Scientist: How does a nanobody grip a helical surface that mixes small alanines with polar glutamines and charges of both signs? The target is the small subunit of exodeoxyribonuclease 7 from Rhodobacter.

Target sequence: MDDSDISGMTFEQAMAALEQVVNQLERGEVALDQSVRLSERGAKLKERCAMLLKEAEERVEKILLGEGGVPAGTVAVEGL

Starting nanobody: EVQLVESGGGLVQAGGSLRLSCVASGITISDEVMAWYRQPPGNERDWVATIWKESTSYADSVKGRFTVSRDNAKNTLYLQMNSLEPEDTATYYCWDDLTQIWGQGTLVTVSS

Predicted structure:
């Protein structure tokens, strides 16, 4: 199985692909070998989603911290 | 039975354009995550582009030159390839995420 498309996915694409995998596995209508393949792809998609979410959270934190000496309403910069 | 059938490949000179088609049967592609891959002669299969609804993404090597699109009424996925280079020579495959099925491929040869 070539899952190289996952590294290029946007968050929305990865979420959509993951939902498709989960829906197929939950319906229980796939053969065992297909279930294994879908589970492996689902794990990669979950990891992609987690990575993209973490990157977004880091970007938000950087914005909230602002540039030095300027209060940006961040919780992480308590001693302004 | 679910099938994906690619067509539109052929020989084209560098700088030229081709449009590939992938006709799906046995599934409705309107909500599917779908992709194009290519396999250059003697090499591994490489990801080219992904589409889901209005969302598209591309490998760096084809950005700005290739466009993936879909016609839901015809149940057909397209790959518009512009400014072709000899390095684009490959067998092109469409792929569907839900079914994990590949098409048979269509050969594109770009001559200099």
């Amino acid at each position: 199985m070539d899952d190289s498309d996952i590294s290029g996915m946007t968050f929305e694409q990865a979420m959509a692909a993951l939902e498709q995998v989960v829906n197929q596995l939950e319906r229980g209508e796939v053969a065992l070998d297909q279930s294994v393949r879908l589970s492996e792809r689902g794990a990669k998609l979950k990891e992609r989603c987690a990575m993209l979410l973490k990157e977004a959270e880091e970007r938000v934190e950087k914005i909230l911290l602002g540039e030095g000496g300027v209060p940006a309403g961040t919780v992480a910069v308590e001693g302004l | 039975e679910v099938q994906l059938v690619e067509s539109g490949g052929g020989l084209v000179q560098a700088g030229g354009s081709l449009r590939l088609s992938c006709v799906a049967s046995g599934i409705t592609i309107s909500d599917e995550v779908m992709a194009w891959y290519r396999q250059p002669p003697g090499n591994e299969r490489d990801w080219v582009a992904t589409i889901w609804k209005e969302s598209t993404s591309y490998a760096d090597s084809v950005k700005g030159r290739f466009t993936v699109s879909r016609d839901n009424a015809k149940n057909t996925l397209y790959l518009q390839m512009n400014s072709l280079e000899p390095e684009d020579t490959a067998t092109y495959y469409c792929w569907d995420d839900l079914t994990q099925i590949w098409g048979q491929g269509t050969l594109v040869t770009v001559s200099s």

Colleague: It has to cover the nonpolar patches while finding partners for the polar groups it buries. Every structure and binding effect here is computed, with nothing measured. Numbering runs sequentially along each chain rather than following an antibody scheme.

Scientist: Does S55D/D97N enhance the nanobody's binding?

Colleague: Yes, predicted binding improves greatly, making this the current lead. In CDR2, Asp55 keeps serine's hydrogen bond to target Thr10 and gains packing there, but loses the side-chain bond to Gln13 and sits near the like-charged Glu12. In CDR3, Asn97 trades a salt bridge for hydrogen bonds to target Arg41, Gln20 and the Ala17 backbone. An amide both donates and accepts, which may suit that spot, though neither substitution is tested alone.

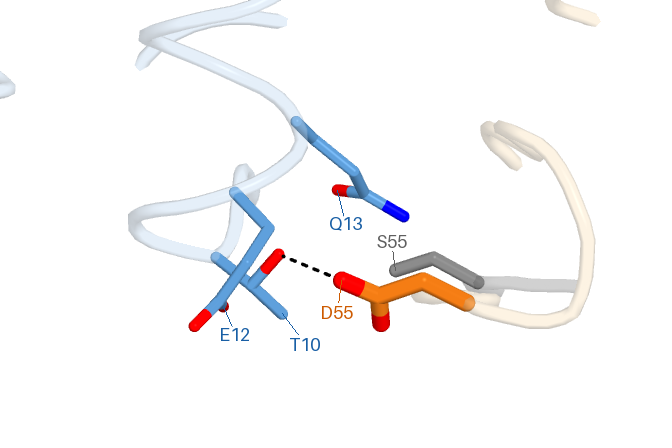
S55D beside target Thr10, Glu12 and Gln13, with the old side chain gray, the new one orange and target residues blue. Here and below, any dashes link polar atoms that lie close in one sampled model; the text goes by what most predictions agree on, which may be fewer bonds.

Scientist: How does S57Q/L98I compare with the current lead?

Colleague: It is predicted to bind far more weakly. Ser57 in CDR2 hydrogen-bonds to target Gln13 and the Gly8 backbone, whereas the longer glutamine merely rests against Gly8 and Thr10. Ile98 in CDR3 still contacts target Gln20 and Gln24 but loses its backbone bond to Gln24. Either loss could matter.

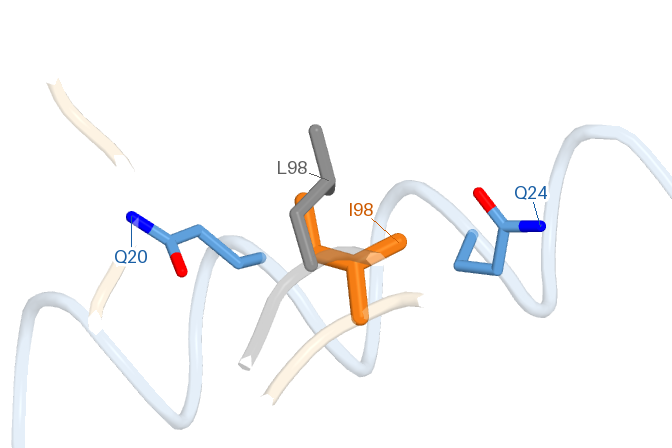
L98I with target Gln20 and Gln24.

Scientist: Could T56R/S57I give a tighter hold?

Colleague: No, the predicted hold is far looser. Thr56 in CDR2 only grazes target Gln13, and isoleucine cannot reproduce Ser57's hydroxyl bonds. This candidate has no reliable placement, so its new contacts are unknown.

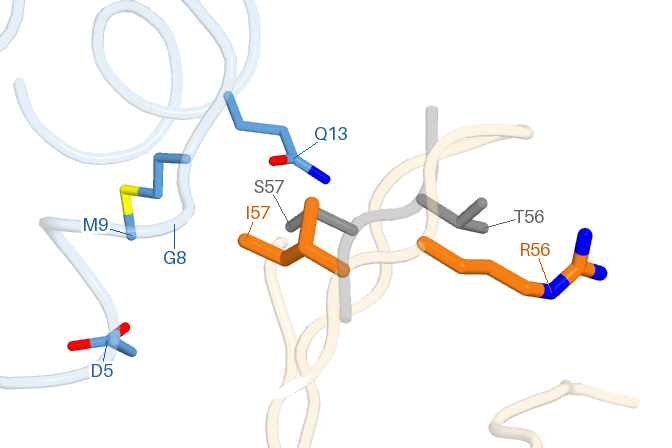
T56R/S57I near target Asp5, Gly8, Met9 and Gln13.

Scientist: Does T56I/S57G enhance binding?

Colleague: No, computed binding falls sharply, again without a dependable pose. Glycine removes the binder's hydroxyl at 57 without adding bulk, so crowding there is unlikely to explain both results, though Ile56 may contribute.

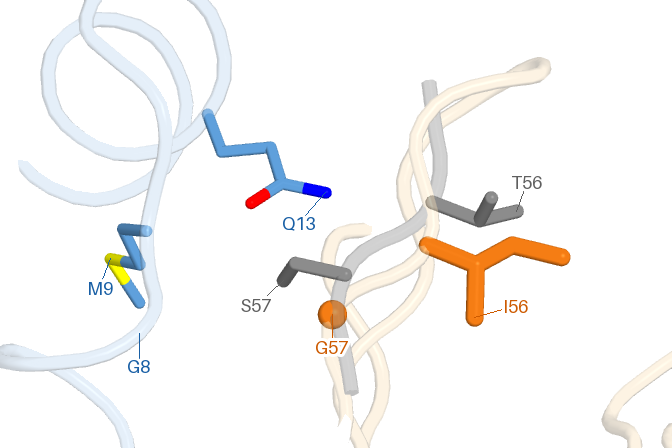
T56I/S57G near target Gly8, Met9 and Gln13.

Scientist: Describe how D31N binds relative to the lead.

Colleague: About equally well in the prediction, and it is not kept. This CDR1 residue bonds to target Gln20 through its backbone, which asparagine does just as aspartate does.

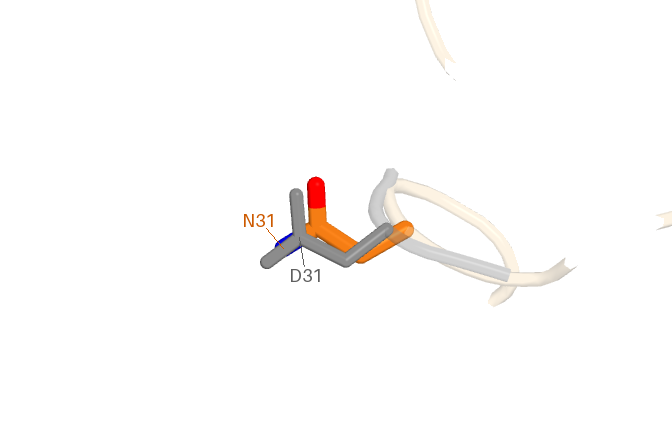
D31N, with no target residue close enough to be drawn.

Scientist: Could S57I/L98Q tighten the hold?

Colleague: No, the modelled hold is much looser. The binder gives up both the hydroxyl facing target Gly8 and Gln13 and the leucine lying against Gln20 and Gln24. The pose is too uncertain to show what replaces those contacts.

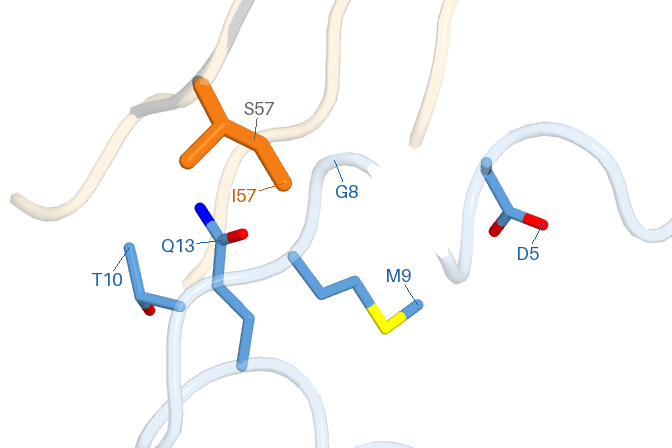
S57I near target Asp5, Gly8, Met9, Thr10 and Gln13, with the variant laid onto the earlier design's pose.

Scientist: Does E32N enhance binding?

Colleague: Yes, predicted binding improves, and this candidate becomes the lead. Either side chain at this CDR1 position only brushes target Gln20, but the binder's neighboring Val33 gains a backbone hydrogen bond to it. A shorter, neutral residue may let the loop settle, though that bond also appears with S57Q/L98I and guarantees nothing.

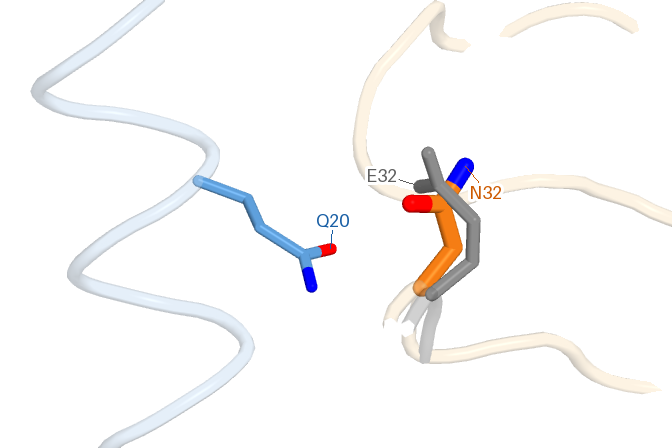
E32N beside target Gln20.

Scientist: How does W52N/T56N compare?

Colleague: It is expected to bind more weakly. Trp52 in CDR2 covers target Glu12 and Ala16, while the small Asn52 contacts Gln13 instead. Position 56 stays marginal, so losing the broad ring is the likelier cause.

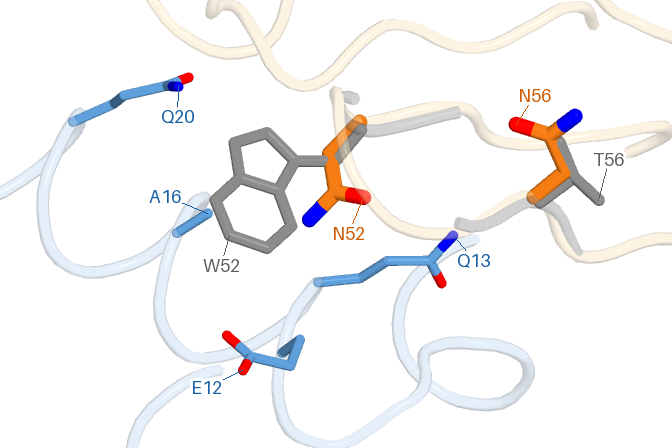
W52N/T56N with target Glu12, Gln13, Ala16 and Gln20.

Scientist: Could D55K give a tighter hold?

Colleague: No, a looser one is predicted. Lysine removes the like-charge pairing with target Glu12 and lies against that residue, but forms no salt bridge. It keeps the backbone bond to Gln13 while losing the packing there and the hydrogen bond to Thr10, which apparently matter more than the charge.

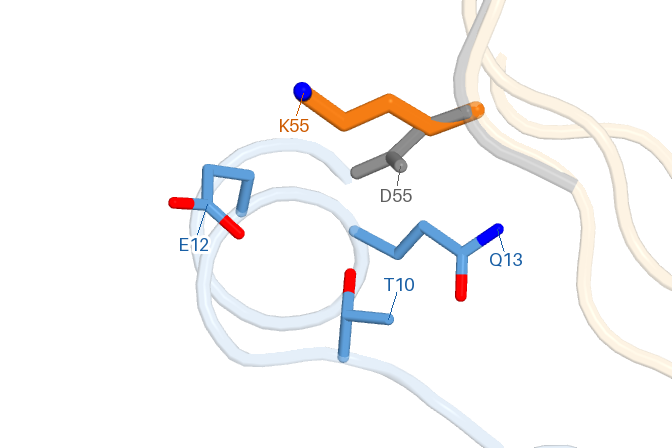
D55K with target Thr10, Glu12 and Gln13.

Scientist: Does S57A/T99S enhance binding?

Colleague: No, predicted binding drops steeply. Ala57 stays near target Gly8 and Gln13 but makes no hydrogen bond to either. In CDR3, Thr99 only skims target Gln24 and Gln34, and serine still skims Gln24, so the missing hydroxyl at 57 is the stronger suspect.

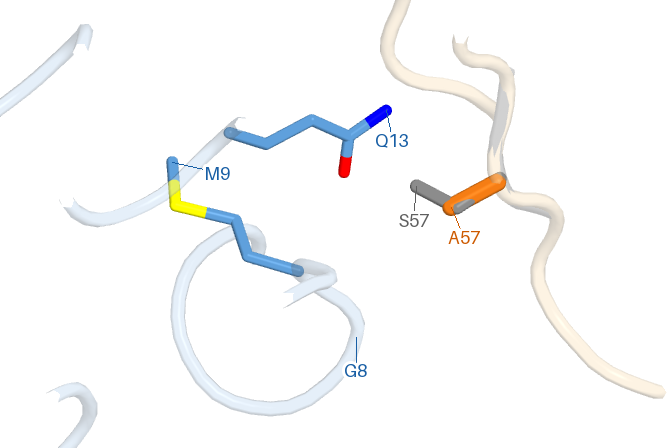
S57A near target Gly8, Met9 and Gln13.

Scientist: Describe the binding of D55N/L98P against the lead.

Colleague: It is far weaker in the model, and the binder shifts position. Asn55 leaves target Thr10 and Gln13 for a faint contact with target Glu57, while Pro98 has no stable partner. Proline lacks a backbone NH and restricts the loop, which could disrupt the fit at target Gln24, but the two effects cannot be separated.

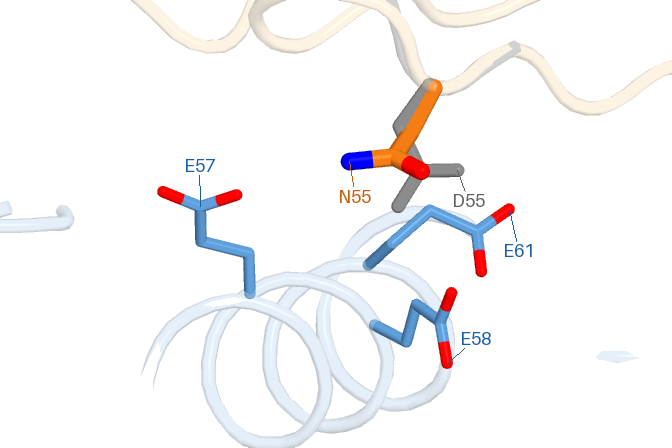
D55N near target Glu57, Glu58 and Glu61, with the old binder laid onto the new pose.

Scientist: Could N32Y/T99P tighten the hold?

Colleague: No, the predicted hold stays similar, so the lead stands. Tyr32 leans on target Gln20, and Pro99 gains contact with Leu38 and a backbone bond to Gln34. However, the binder's Leu98 and Gln100 lose their hydrogen bonds to target Gln24 and Arg37, respectively. Gains and losses seem to cancel.

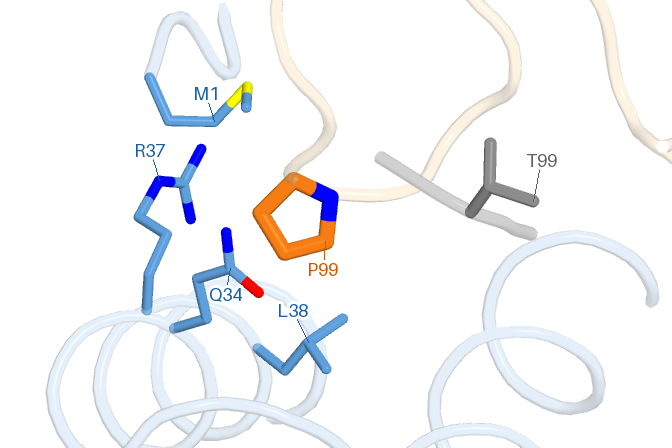
T99P near target Met1, Gln34, Arg37 and Leu38, with the old binder laid onto the new pose.

Scientist: Does N32R enhance binding?

Colleague: No, it reduces computed binding. Arginine, like asparagine, hardly reaches target Gln20. Elsewhere the binder gains some tryptophan packing but loses Leu98's backbone bond to target Gln24. That loss is tolerated with N32Y/T99P, so the contacts do not fully explain this result.

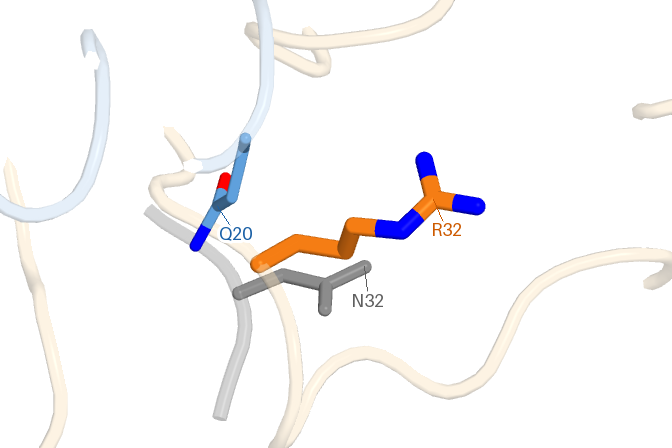
N32R beside target Gln20.

Scientist: How does L98F compare with the lead?

Colleague: It is predicted to bind about as well, and is not carried forward. Phenylalanine preserves the packing against target Gln20 and Gln24 and the backbone bond to Gln24. There appears to be room for a ring, but no reward for it.

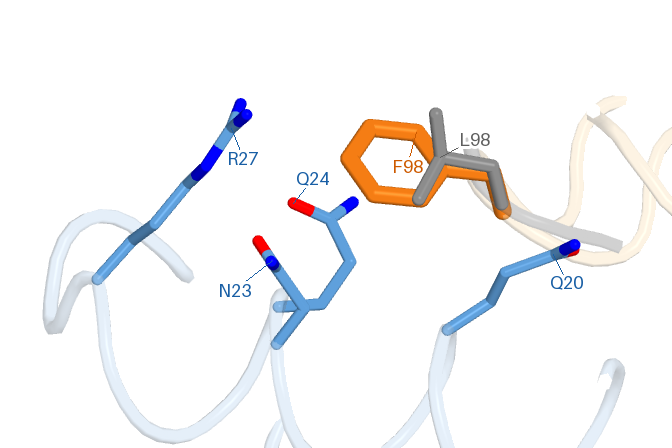
L98F with target Gln20, Asn23, Gln24 and Arg27.

Scientist: Could N97L give a tighter hold?

Colleague: No, the predicted hold is far looser, with no trustworthy pose. Leucine is close to asparagine in size but cannot form its side-chain hydrogen bonds. That suggests the site between target Ala17, Gln20 and Arg41 needs a polar partner.

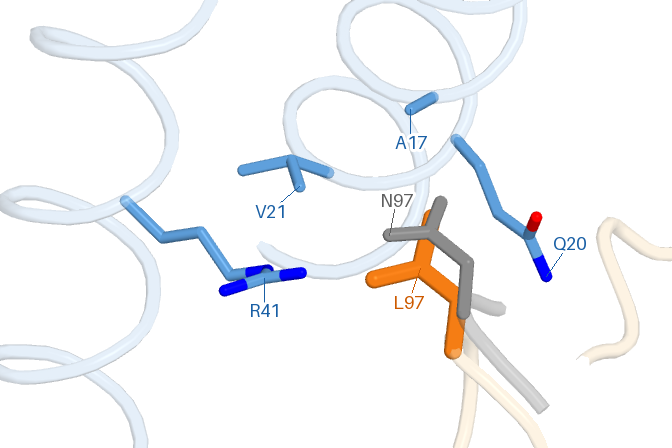
N97L near target Ala17, Gln20, Val21 and Arg41.

Scientist: Does T50D/D55I enhance binding?

Colleague: No, modelled binding is greatly reduced. In CDR2, Thr50 rests against target Gln13, whereas Asp50 loses that contact and puts negative charge near Asp5. Ile55 lies along target Thr10, Glu12 and Gln13 but forfeits the Thr10 hydrogen bond, and the binder's Gln100 loses its bond to Arg37. Repulsion and lost polar contacts may both contribute.

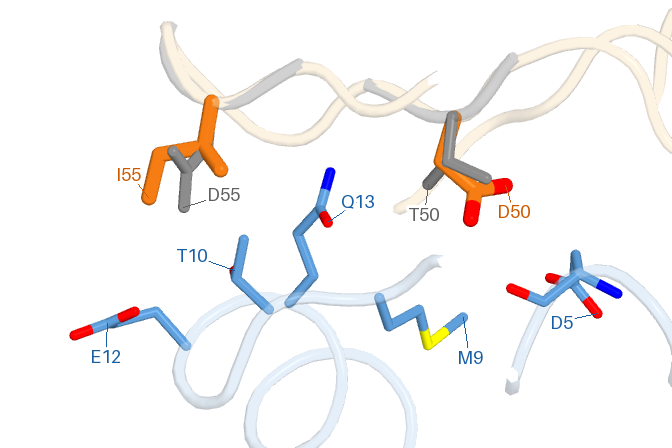
T50D/D55I with target Asp5, Met9, Thr10, Glu12 and Gln13.

Scientist: Describe how N32Y/N97E binds relative to the lead.

Colleague: More weakly, by prediction. Glu97 forms a salt bridge with target Arg41, but loses asparagine's bonds to Gln20 and the Ala17 backbone and approaches the like-charged Asp5. Tyr32 gains packing against target Gln20 as Leu98 loses it. The salt bridge seems a poor trade, although Tyr32 may share the blame.

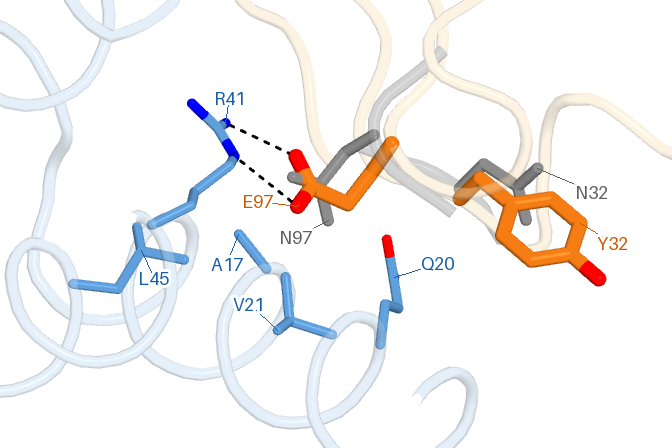
N32Y/N97E with target Ala17, Gln20, Val21, Arg41 and Leu45.

Scientist: Could S57H/N97T tighten the hold?

Colleague: No, a much looser hold is expected, and the placement is unreliable. Both new residues are polar, but histidine is bulkier than serine and threonine has less reach than asparagine. They probably cannot reproduce the bonds around target Gln13 and Arg41, so polarity alone seems insufficient.

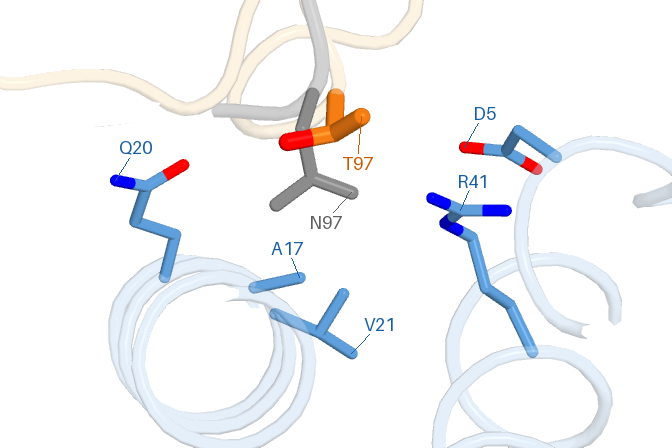
N97T near target Asp5, Ala17, Gln20, Val21 and Arg41, with the variant laid onto the earlier design's pose.

Scientist: Which design is best overall?

Colleague: The one carrying E32N/S55D/D97N, which is predicted to bind far better than the start, with a confidently modelled interface.

Final sequence: EVQLVESGGGLVQAGGSLRLSCVASGITISDNVMAWYRQPPGNERDWVATIWKEDTSYADSVKGRFTVSRDNAKNTLYLQMNSLEPEDTATYYCWDNLTQIWGQGTLVTVSS

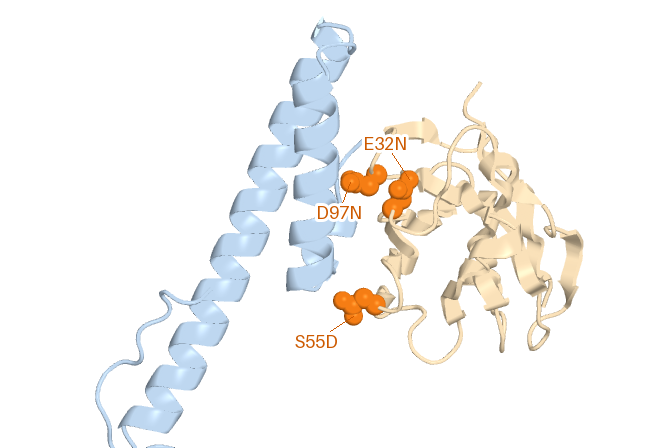
The whole final complex, with the target pale blue, the binder pale orange and side chains that differ from the start as orange spheres.

Scientist: What does this target want from a binder?

Colleague: The predictions favor well-fitted hydrogen bonders flanked by packing residues. On the binder, that means an amide at 97 for target Ala17, Gln20 and Arg41, a short acceptor such as Asp55 for Thr10, and serine at 57 for Gly8 and Gln13. Every candidate replacing that serine fares far worse, though always alongside another substitution. Position 32 does best as asparagine.

For packing, they favor Trp52 over target Glu12 and Ala16, and leucine or phenylalanine at 98 against Gln20 and Gln24. The binder's Val33, Tyr37, Trp47, Trp95 and Gln100 also support the interface but remain untested. The predictions argue against swapping fitted polar groups for hydrocarbon, bringing acids near target Asp5, placing arginine at binder position 32, or pursuing charge pairing at the cost of existing hydrogen bonds.